The binder covers a patch of strands, loops and a little helix on the thiamine biosynthesis protein ThiS from Piscirickettsiaceae, where an exposed phenylalanine and other nonpolar side chains lie among charged ones.

Target sequence: MTTISVRINDEIMTLPCGLSISELLTQLDYQQQNFAVALNETFVPRSQHATTPIQADDSIEIVAPMQGG

Starting 80-residue minibinder: SRLSAEEIARRIVERLRERGFLRGSPEELERAVAALARYYRRNGISFEELKRGADELYDVFSDQIDSREIFIEIFYEAVR

The predicted pose of the binder on its target:
Amino acid sequence: MTTISVRINDEIMTLPCGLSISELLTQLDYQQQNFAVALNETFVPRSQHATTPIQADDSIEIVAPMQGG
Amino acid sequence: SRLSAEEIARRIVERLRERGFLRGSPEELERAVAALARYYRRNGISFEELKRGADELYDVFSDQIDSREIFIEIFYEAVR
């Protein structure tokens, strides 16, 4: 199995190659809230999460709503 | 000669604060706004696509931003 390293919210993680952003979000349990995603500092619309592949050395920022402000 | 995405984001946040539409610490919002500005500049996005992206950001940051419509307006003016 081929794996890649990516940065997610300032942590380095090892992932299987071939994941989309939507599959990553499911794996990280982000499925219950609104969130915003940036890939290499560029916004990724929710409509494109399923069609945006993750590659080695990508930097991903995931932002979710804060409870209580 | 053109403003960077980071500079655009700082101006958007500043305008929101100056007009009383922003609460709390804006650092995460500013990074998110810069990311959207960068997306718009790369892709030549229509107003409809920009509005959709700004709506997505507003939904995440609605506890800090008091008006969706003002946010979208300020964003659009800053990036065009």

Binder helices 2 and 3 supply most of the contacts. Each design makes swaps in the current lead, initially this starting sequence. All structures are modeled, and the effects on binding are estimates that no experiment has tested.

## Design 1

Problem: What does S25P+A35L+I45V+D59E do to predicted binding?

Solution: Predicted binding is weaker. Binder Ala35 rests against target Thr42 and Phe43, with a backbone hydrogen bond to the latter; the bulkier leucine trades these for target Ala38 and Glu61. Binder Pro25 reaches target Met66 and binder Glu59 pairs with target Arg46, apparently without compensating.

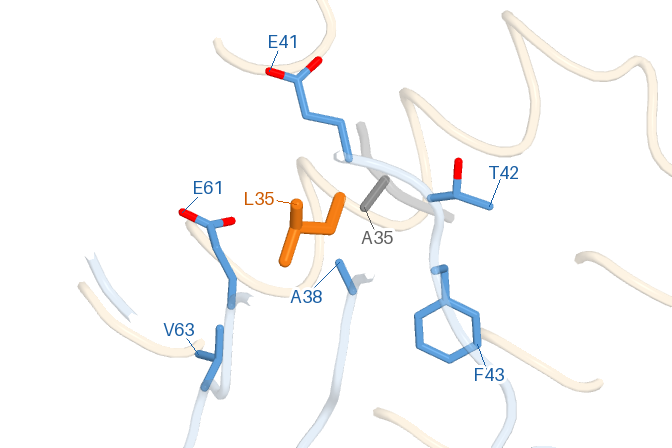
A35L, with the old side chain gray, the new one orange, and target residues including Phe43 and Glu61 blue. The close-ups each come from a single predicted structure, whose polar contacts are dashed; a bond that most other predictions lack is treated as absent in the text.

## Design 2

Problem: How does Y39Q+E56V+V60L+F61E fare?

Solution: The calculation strongly disfavors it and finds no reliable placement. Two aromatic rings disappear, from binder Tyr39 over target Phe43 and Pro45 and from binder Phe61 against target Val63. Polar replacements may suit those nonpolar surfaces poorly.

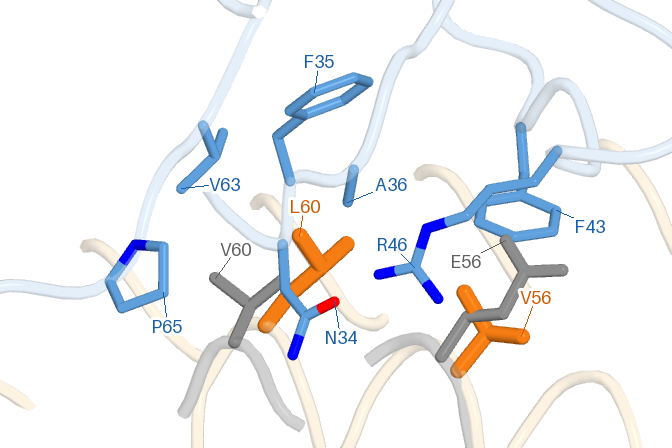
V60L and E56V, overlaid on the earlier pose near target Phe43, Arg46 and Val63.

## Design 3

Problem: What follows from E28D+R38P+E56K+D63A?

Solution: The predicted effect is strongly negative, and the binding geometry is uncertain. Proline may distort binder helix 2, while Lys56 would bring positive charge toward target Arg46.

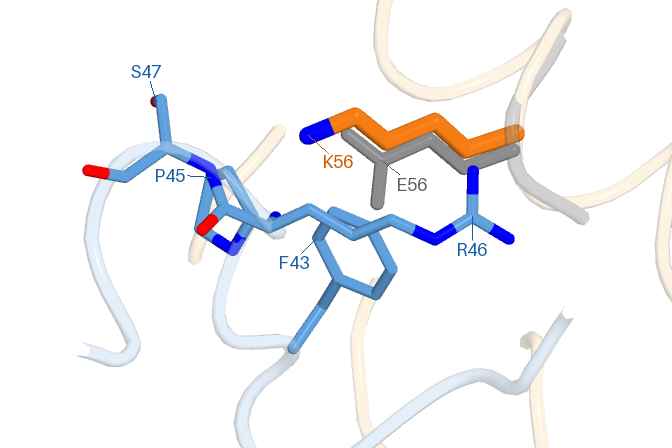
E56K, overlaid on the earlier pose near target Phe43 and Arg46.

## Design 4

Problem: How does Y39V+D59E compare with the current lead?

Solution: Predicted binding is much weaker. Valine keeps tyrosine's contacts with target Thr42 and Phe43 but loses Pro45 and the hydrogen bond to Gln48, suggesting it is too short. Binder Glu59 only grazes target Asn34, and binder Val60 loses some packing.

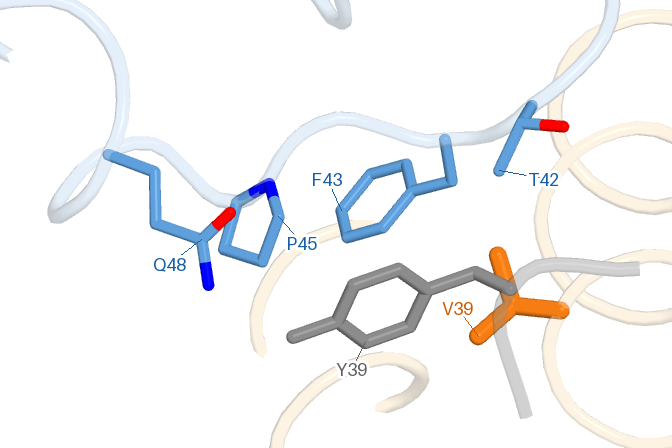
Y39V beside target Thr42, Phe43, Pro45 and Gln48.

## Design 5

Problem: What is the predicted effect of Y39M+E56Q?

Solution: It is strongly negative, with no trustworthy model of the complex. Methionine lacks the hydroxyl that bonds to target Gln48, and glutamine removes a negative charge beside target Arg46. Either could contribute.

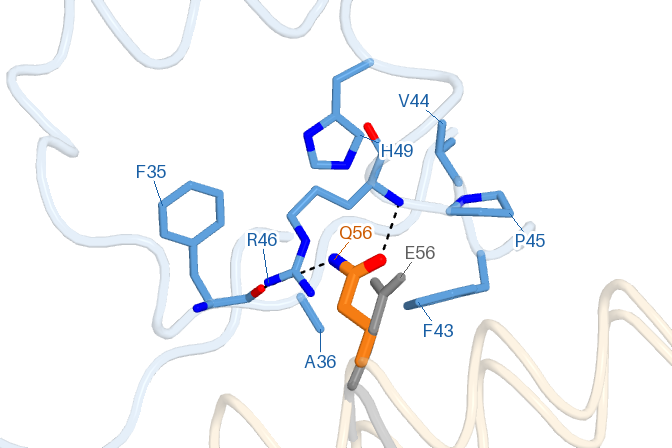
E56Q near target Phe43, Pro45 and Arg46.

## Design 6

Problem: What happens with G53L+E56Q?

Solution: Predicted binding is essentially unchanged, and the swaps are not kept. Leu53 in binder helix 3 covers target Phe43 and Pro45, where glycine offers almost nothing. Binder Gln56 still bonds to the backbone of target Arg46 but leaves Phe43, so gain and loss may cancel.

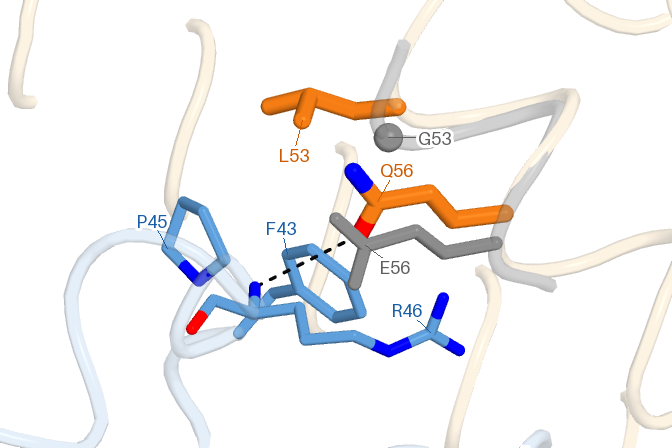
E56Q and G53L beside target Phe43, Pro45 and Arg46.

## Design 7

Problem: How does the calculation treat E28A+E56D+L57M+F61W?

Solution: It is heavily disfavored. Binder Asp56 and Asp59 both form salt bridges to target Arg46, but the binder shifts, and its positions 28, 60 and 61 stop packing against target Val63. The new charge pairs seem not to repay that rearrangement.

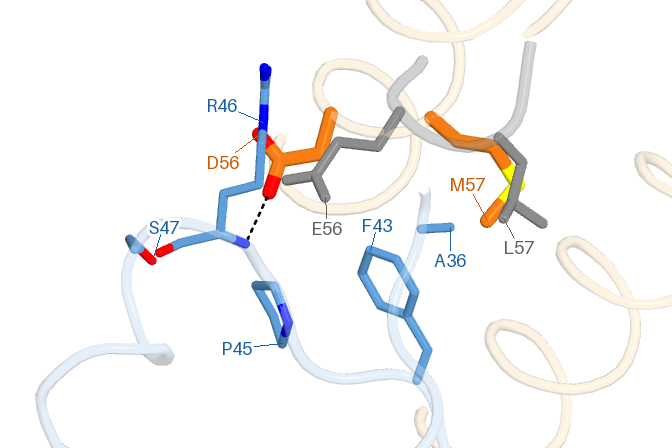
E56D and L57M near target Phe43 and Arg46.

## Design 8

Problem: What do you expect from A35R+Y39P?

Solution: Predicted binding is far weaker, and the model gives no dependable fit. Both sites in binder helix 2 face target Thr42 and Phe43. Arginine may crowd this close approach, and proline may break the helix.

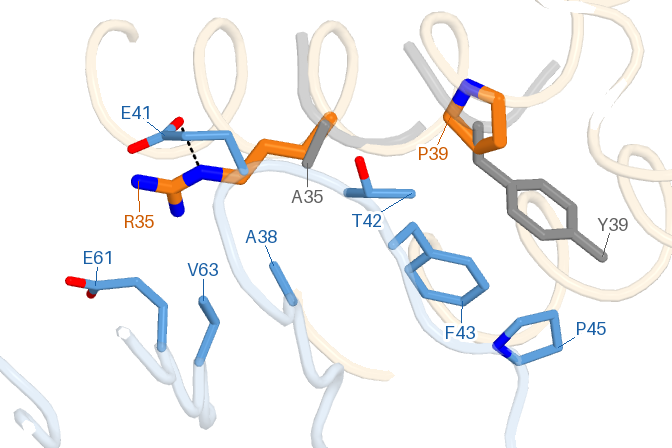
A35R and Y39P near target Thr42, Phe43 and Glu61.

## Design 9

Problem: Which way does E28K+R31K+Y39H+E56R move the prediction?

Solution: The predicted effect is large and negative. Binder Lys31 preserves the salt bridge to target Glu61, but binder Arg56 sits near target Arg46, where repulsion is likely. Binder His39 also lacks tyrosine's contact with target Thr42, and binder Leu57 loses target Phe43.

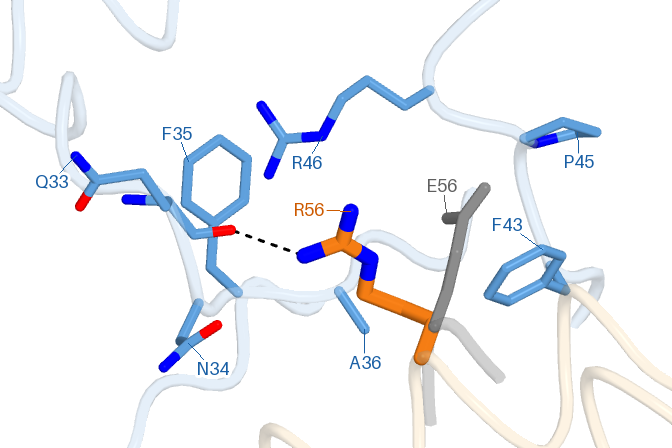
E56R near target Gln33, Phe43 and Arg46.

## Design 10

Problem: How does R38K+E56Q fare?

Solution: The calculation strongly disfavors it. Binder Lys38 forms a salt bridge with target Glu41, replacing arginine's packing and backbone hydrogen bond. Binder Gln56 bonds to the backbone of target Phe35 instead of Arg46. These modest exchanges do not readily explain so large a drop.

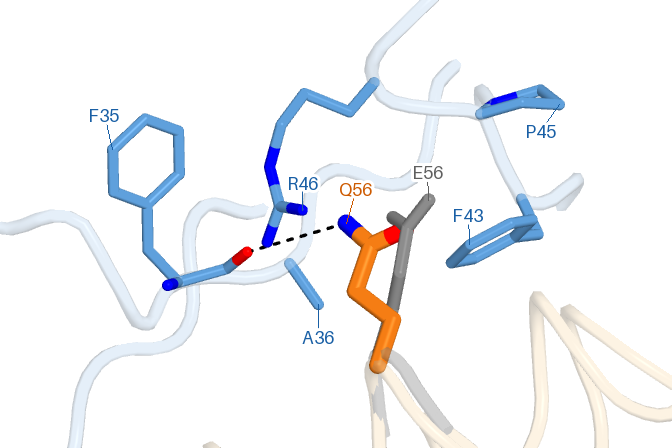
E56Q beside target Phe35, Phe43 and Arg46.

## Design 11

Problem: What results from E28W+R38H+R42N+G53K?

Solution: Predicted binding is much weaker, with the binder's placement unresolved. Shorter replacements for binder Arg38 and Arg42 may lose the hydrogen bonds to target Glu41 and Thr42, and tryptophan may be too bulky beside target Val63.

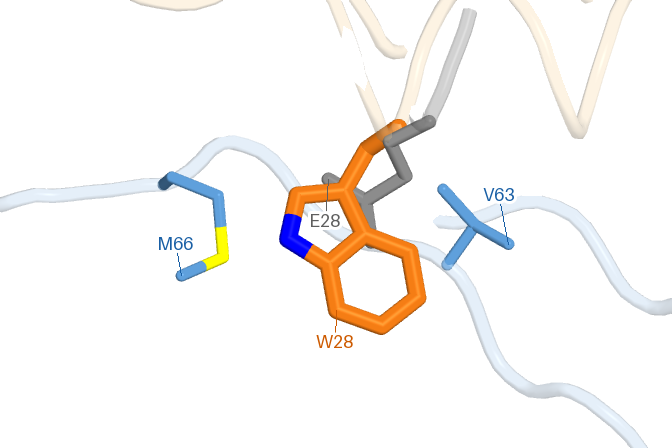
E28W near target Val63 and Met66.

## Design 12

Problem: What is predicted for R31N+Y39N+R42I+L57V?

Solution: The predicted effect is strongly negative, and no convincing complex emerges. Asparagine cannot reproduce binder Arg31's salt bridge to target Glu61, and smaller side chains at binder positions 39 and 57 probably cover target Phe43 less well.

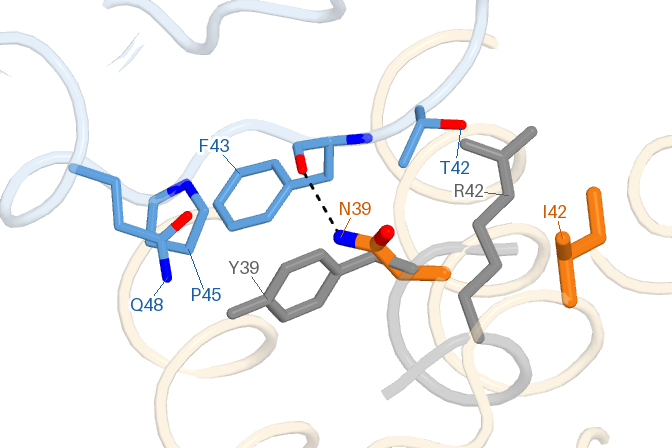
Y39N and R42I near target Thr42, Phe43, Pro45 and Gln48.

## Design 13

Problem: Does L36I+E56D alter predicted binding?

Solution: It becomes far weaker, with no reliable pose. Both original binder residues touch target Phe43. The swaps preserve chemical class but change branching or length, suggesting that shape matters here.

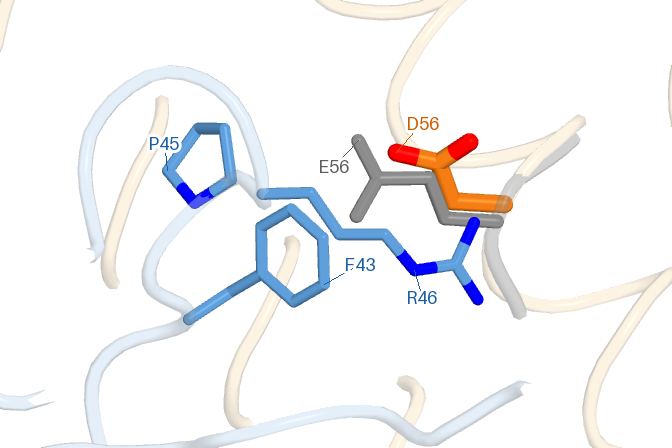
E56D, overlaid on the earlier pose near target Phe43, Pro45 and Arg46.

## Design 14

Problem: How does the calculation treat D59G+D63S?

Solution: It is favored and becomes the current lead. Gly59 in binder helix 3 gives up aspartate's contact with target Asn34, and binder Ser63 only brushes target Pro65. Binder Phe61 gains target Ala64 and Pro65, while binder Val60 loses several contacts. Removing two acids may let the helix settle differently, though the contacts give no clear explanation.

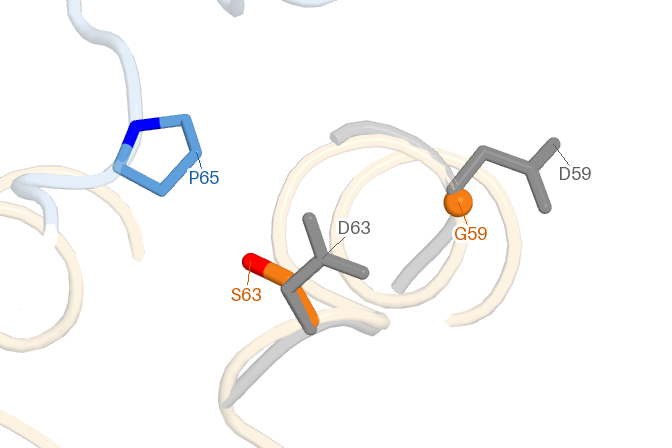
D63S and D59G with target Pro65, the old binder overlaid on the new pose.

## Design 15

Problem: What follows from E28N+A35H+S62K+Q64I?

Solution: The predicted effect is about neutral, so the current lead stays. Binder His35 retains the backbone bond to target Phe43 and adds hydrogen bonds to target Glu41 and Glu61. Binder Asn28 bonds to the backbone of target Ala64, while the other two swaps make no lasting contact. Extra hydrogen bonds need not bring a net gain.

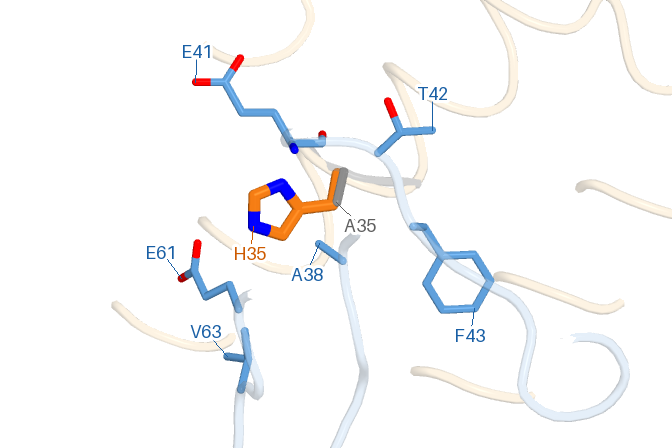
A35H near target Ala38, Glu41, Phe43 and Glu61.

## Design 16

Problem: What do you expect from S25T+L36D+R42M+L57E?

Solution: Predicted binding is much weaker, and the complex cannot be modeled with confidence. Binder Leu36 and Leu57 both lie against target Phe43, and burying acids against that ring is probably costly.

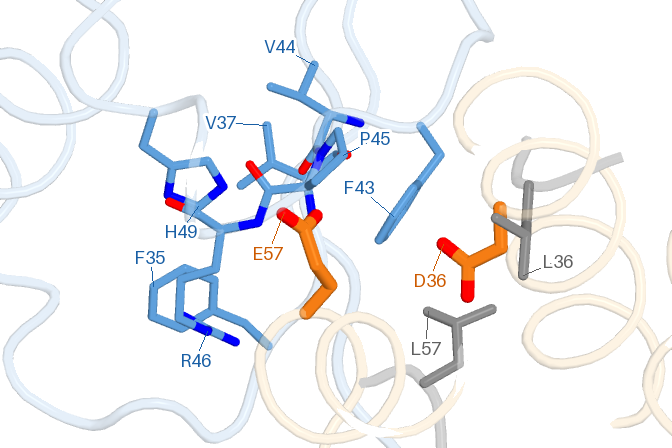
L36D and L57E, overlaid on the earlier pose near target Phe35 and Phe43.

## Design 17

Problem: How does E28N+A37M+R38N+Y39M fare?

Solution: Predicted binding is stronger, making this the current lead. Binder Asn28 keeps target Val63, adds Met66 and bonds to the Ala64 backbone. Binder Asn38 preserves the bond to target Glu41's backbone, and binder Met39 covers target Thr42, Phe43 and Pro45 as tyrosine does. Binder Arg42 gains bonds to target Asn40 and Glu41, although binder Glu56 loses a salt bridge to target Arg46. No swap can be credited alone, and the contrast with Design 5 suggests that Y39M's accompanying swaps matter.

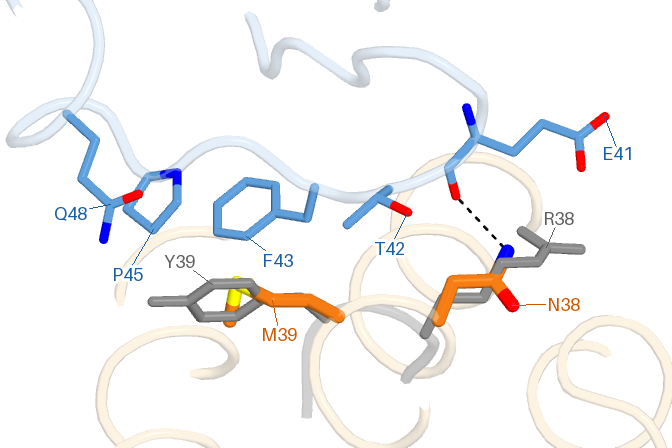
Y39M and R38N beside target Glu41, Thr42, Phe43 and Pro45.

## Design 18

Problem: What happens with G24T+N28R+R42V+E56Q?

Solution: The calculation heavily disfavors it, leaving the pose in doubt. Valine cannot supply binder Arg42's polar bonds to target Asn40, Glu41 and Thr42, and arginine may not fit where binder Asn28 meets the target backbone.

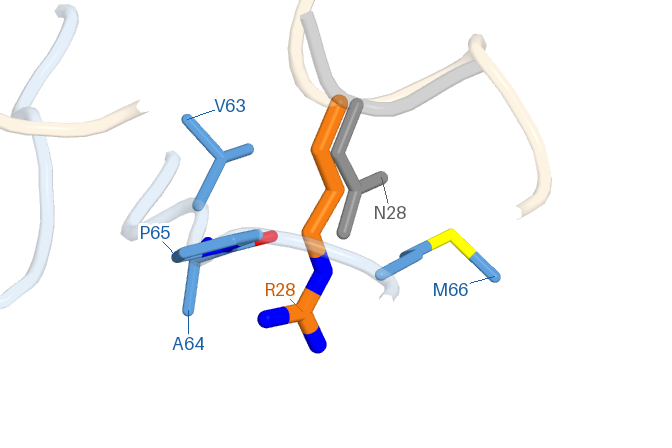
N28R, overlaid on the earlier pose near target Val63, Ala64 and Met66.

## Design 19

Problem: What is the predicted effect of N28I+R31N?

Solution: It is strongly negative, with no dependable binding geometry. Isoleucine's side chain cannot hydrogen-bond to target Ala64, and asparagine has no charge to pair with target Glu61, so binder helix 2 plausibly loses two anchors.

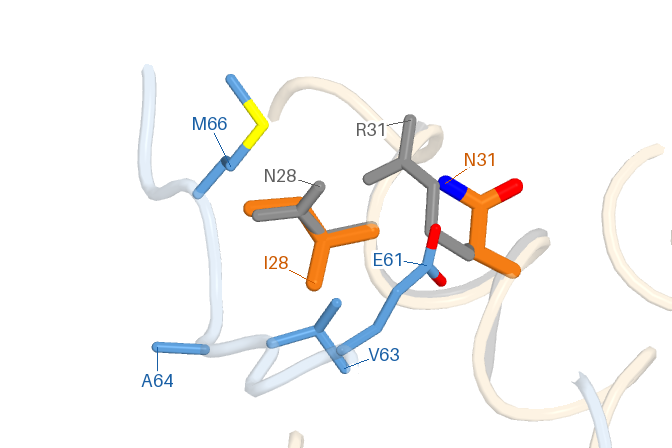
N28I and R31N, overlaid on the earlier pose near target Glu61 and Ala64.

## What the predictions favor

Design 17 is the best overall, carrying E28N+A37M+R38N+Y39M+D59G+D63S. Its interface is confidently modeled, and its predicted binding is far stronger than the starting design's.

Final sequence: SRLSAEEIARRIVERLRERGFLRGSPENLERAVAALMNMYRRNGISFEELKRGADELYGVFSSQIDSREIFIEIFYEAVR

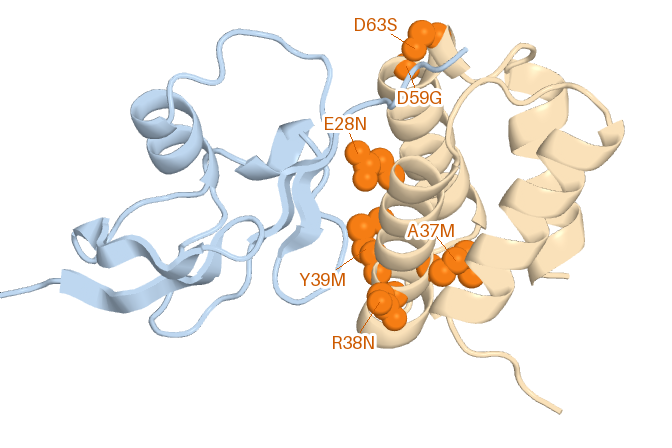
The final complex, with the target pale blue, the binder pale orange and side chains changed from the start as orange spheres.

The predictions favor nonpolar cover for target Phe43: binder Leu36 and Leu57, plus a side chain at 39, such as methionine or tyrosine, that spans target Thr42 to Pro45. Binder position 35 does best when it keeps its backbone bond to target Phe43, as alanine and histidine do.

Around this core, the favored design pairs binder Arg31 with target Glu61, binder Arg42 with the target loop from Asn40 to Thr42, and binder Glu56 with target Arg46. Binder Asn28 and Asn38 bond to the target backbone, and small, uncharged residues are favored together at binder positions 59 and 63.

The calculations argue against acids facing target Phe43, positive charge at binder position 56, proline in binder helix 2, and loss of binder Arg31 or Arg42. Because every design combines swaps, these preferences for individual positions remain inferences.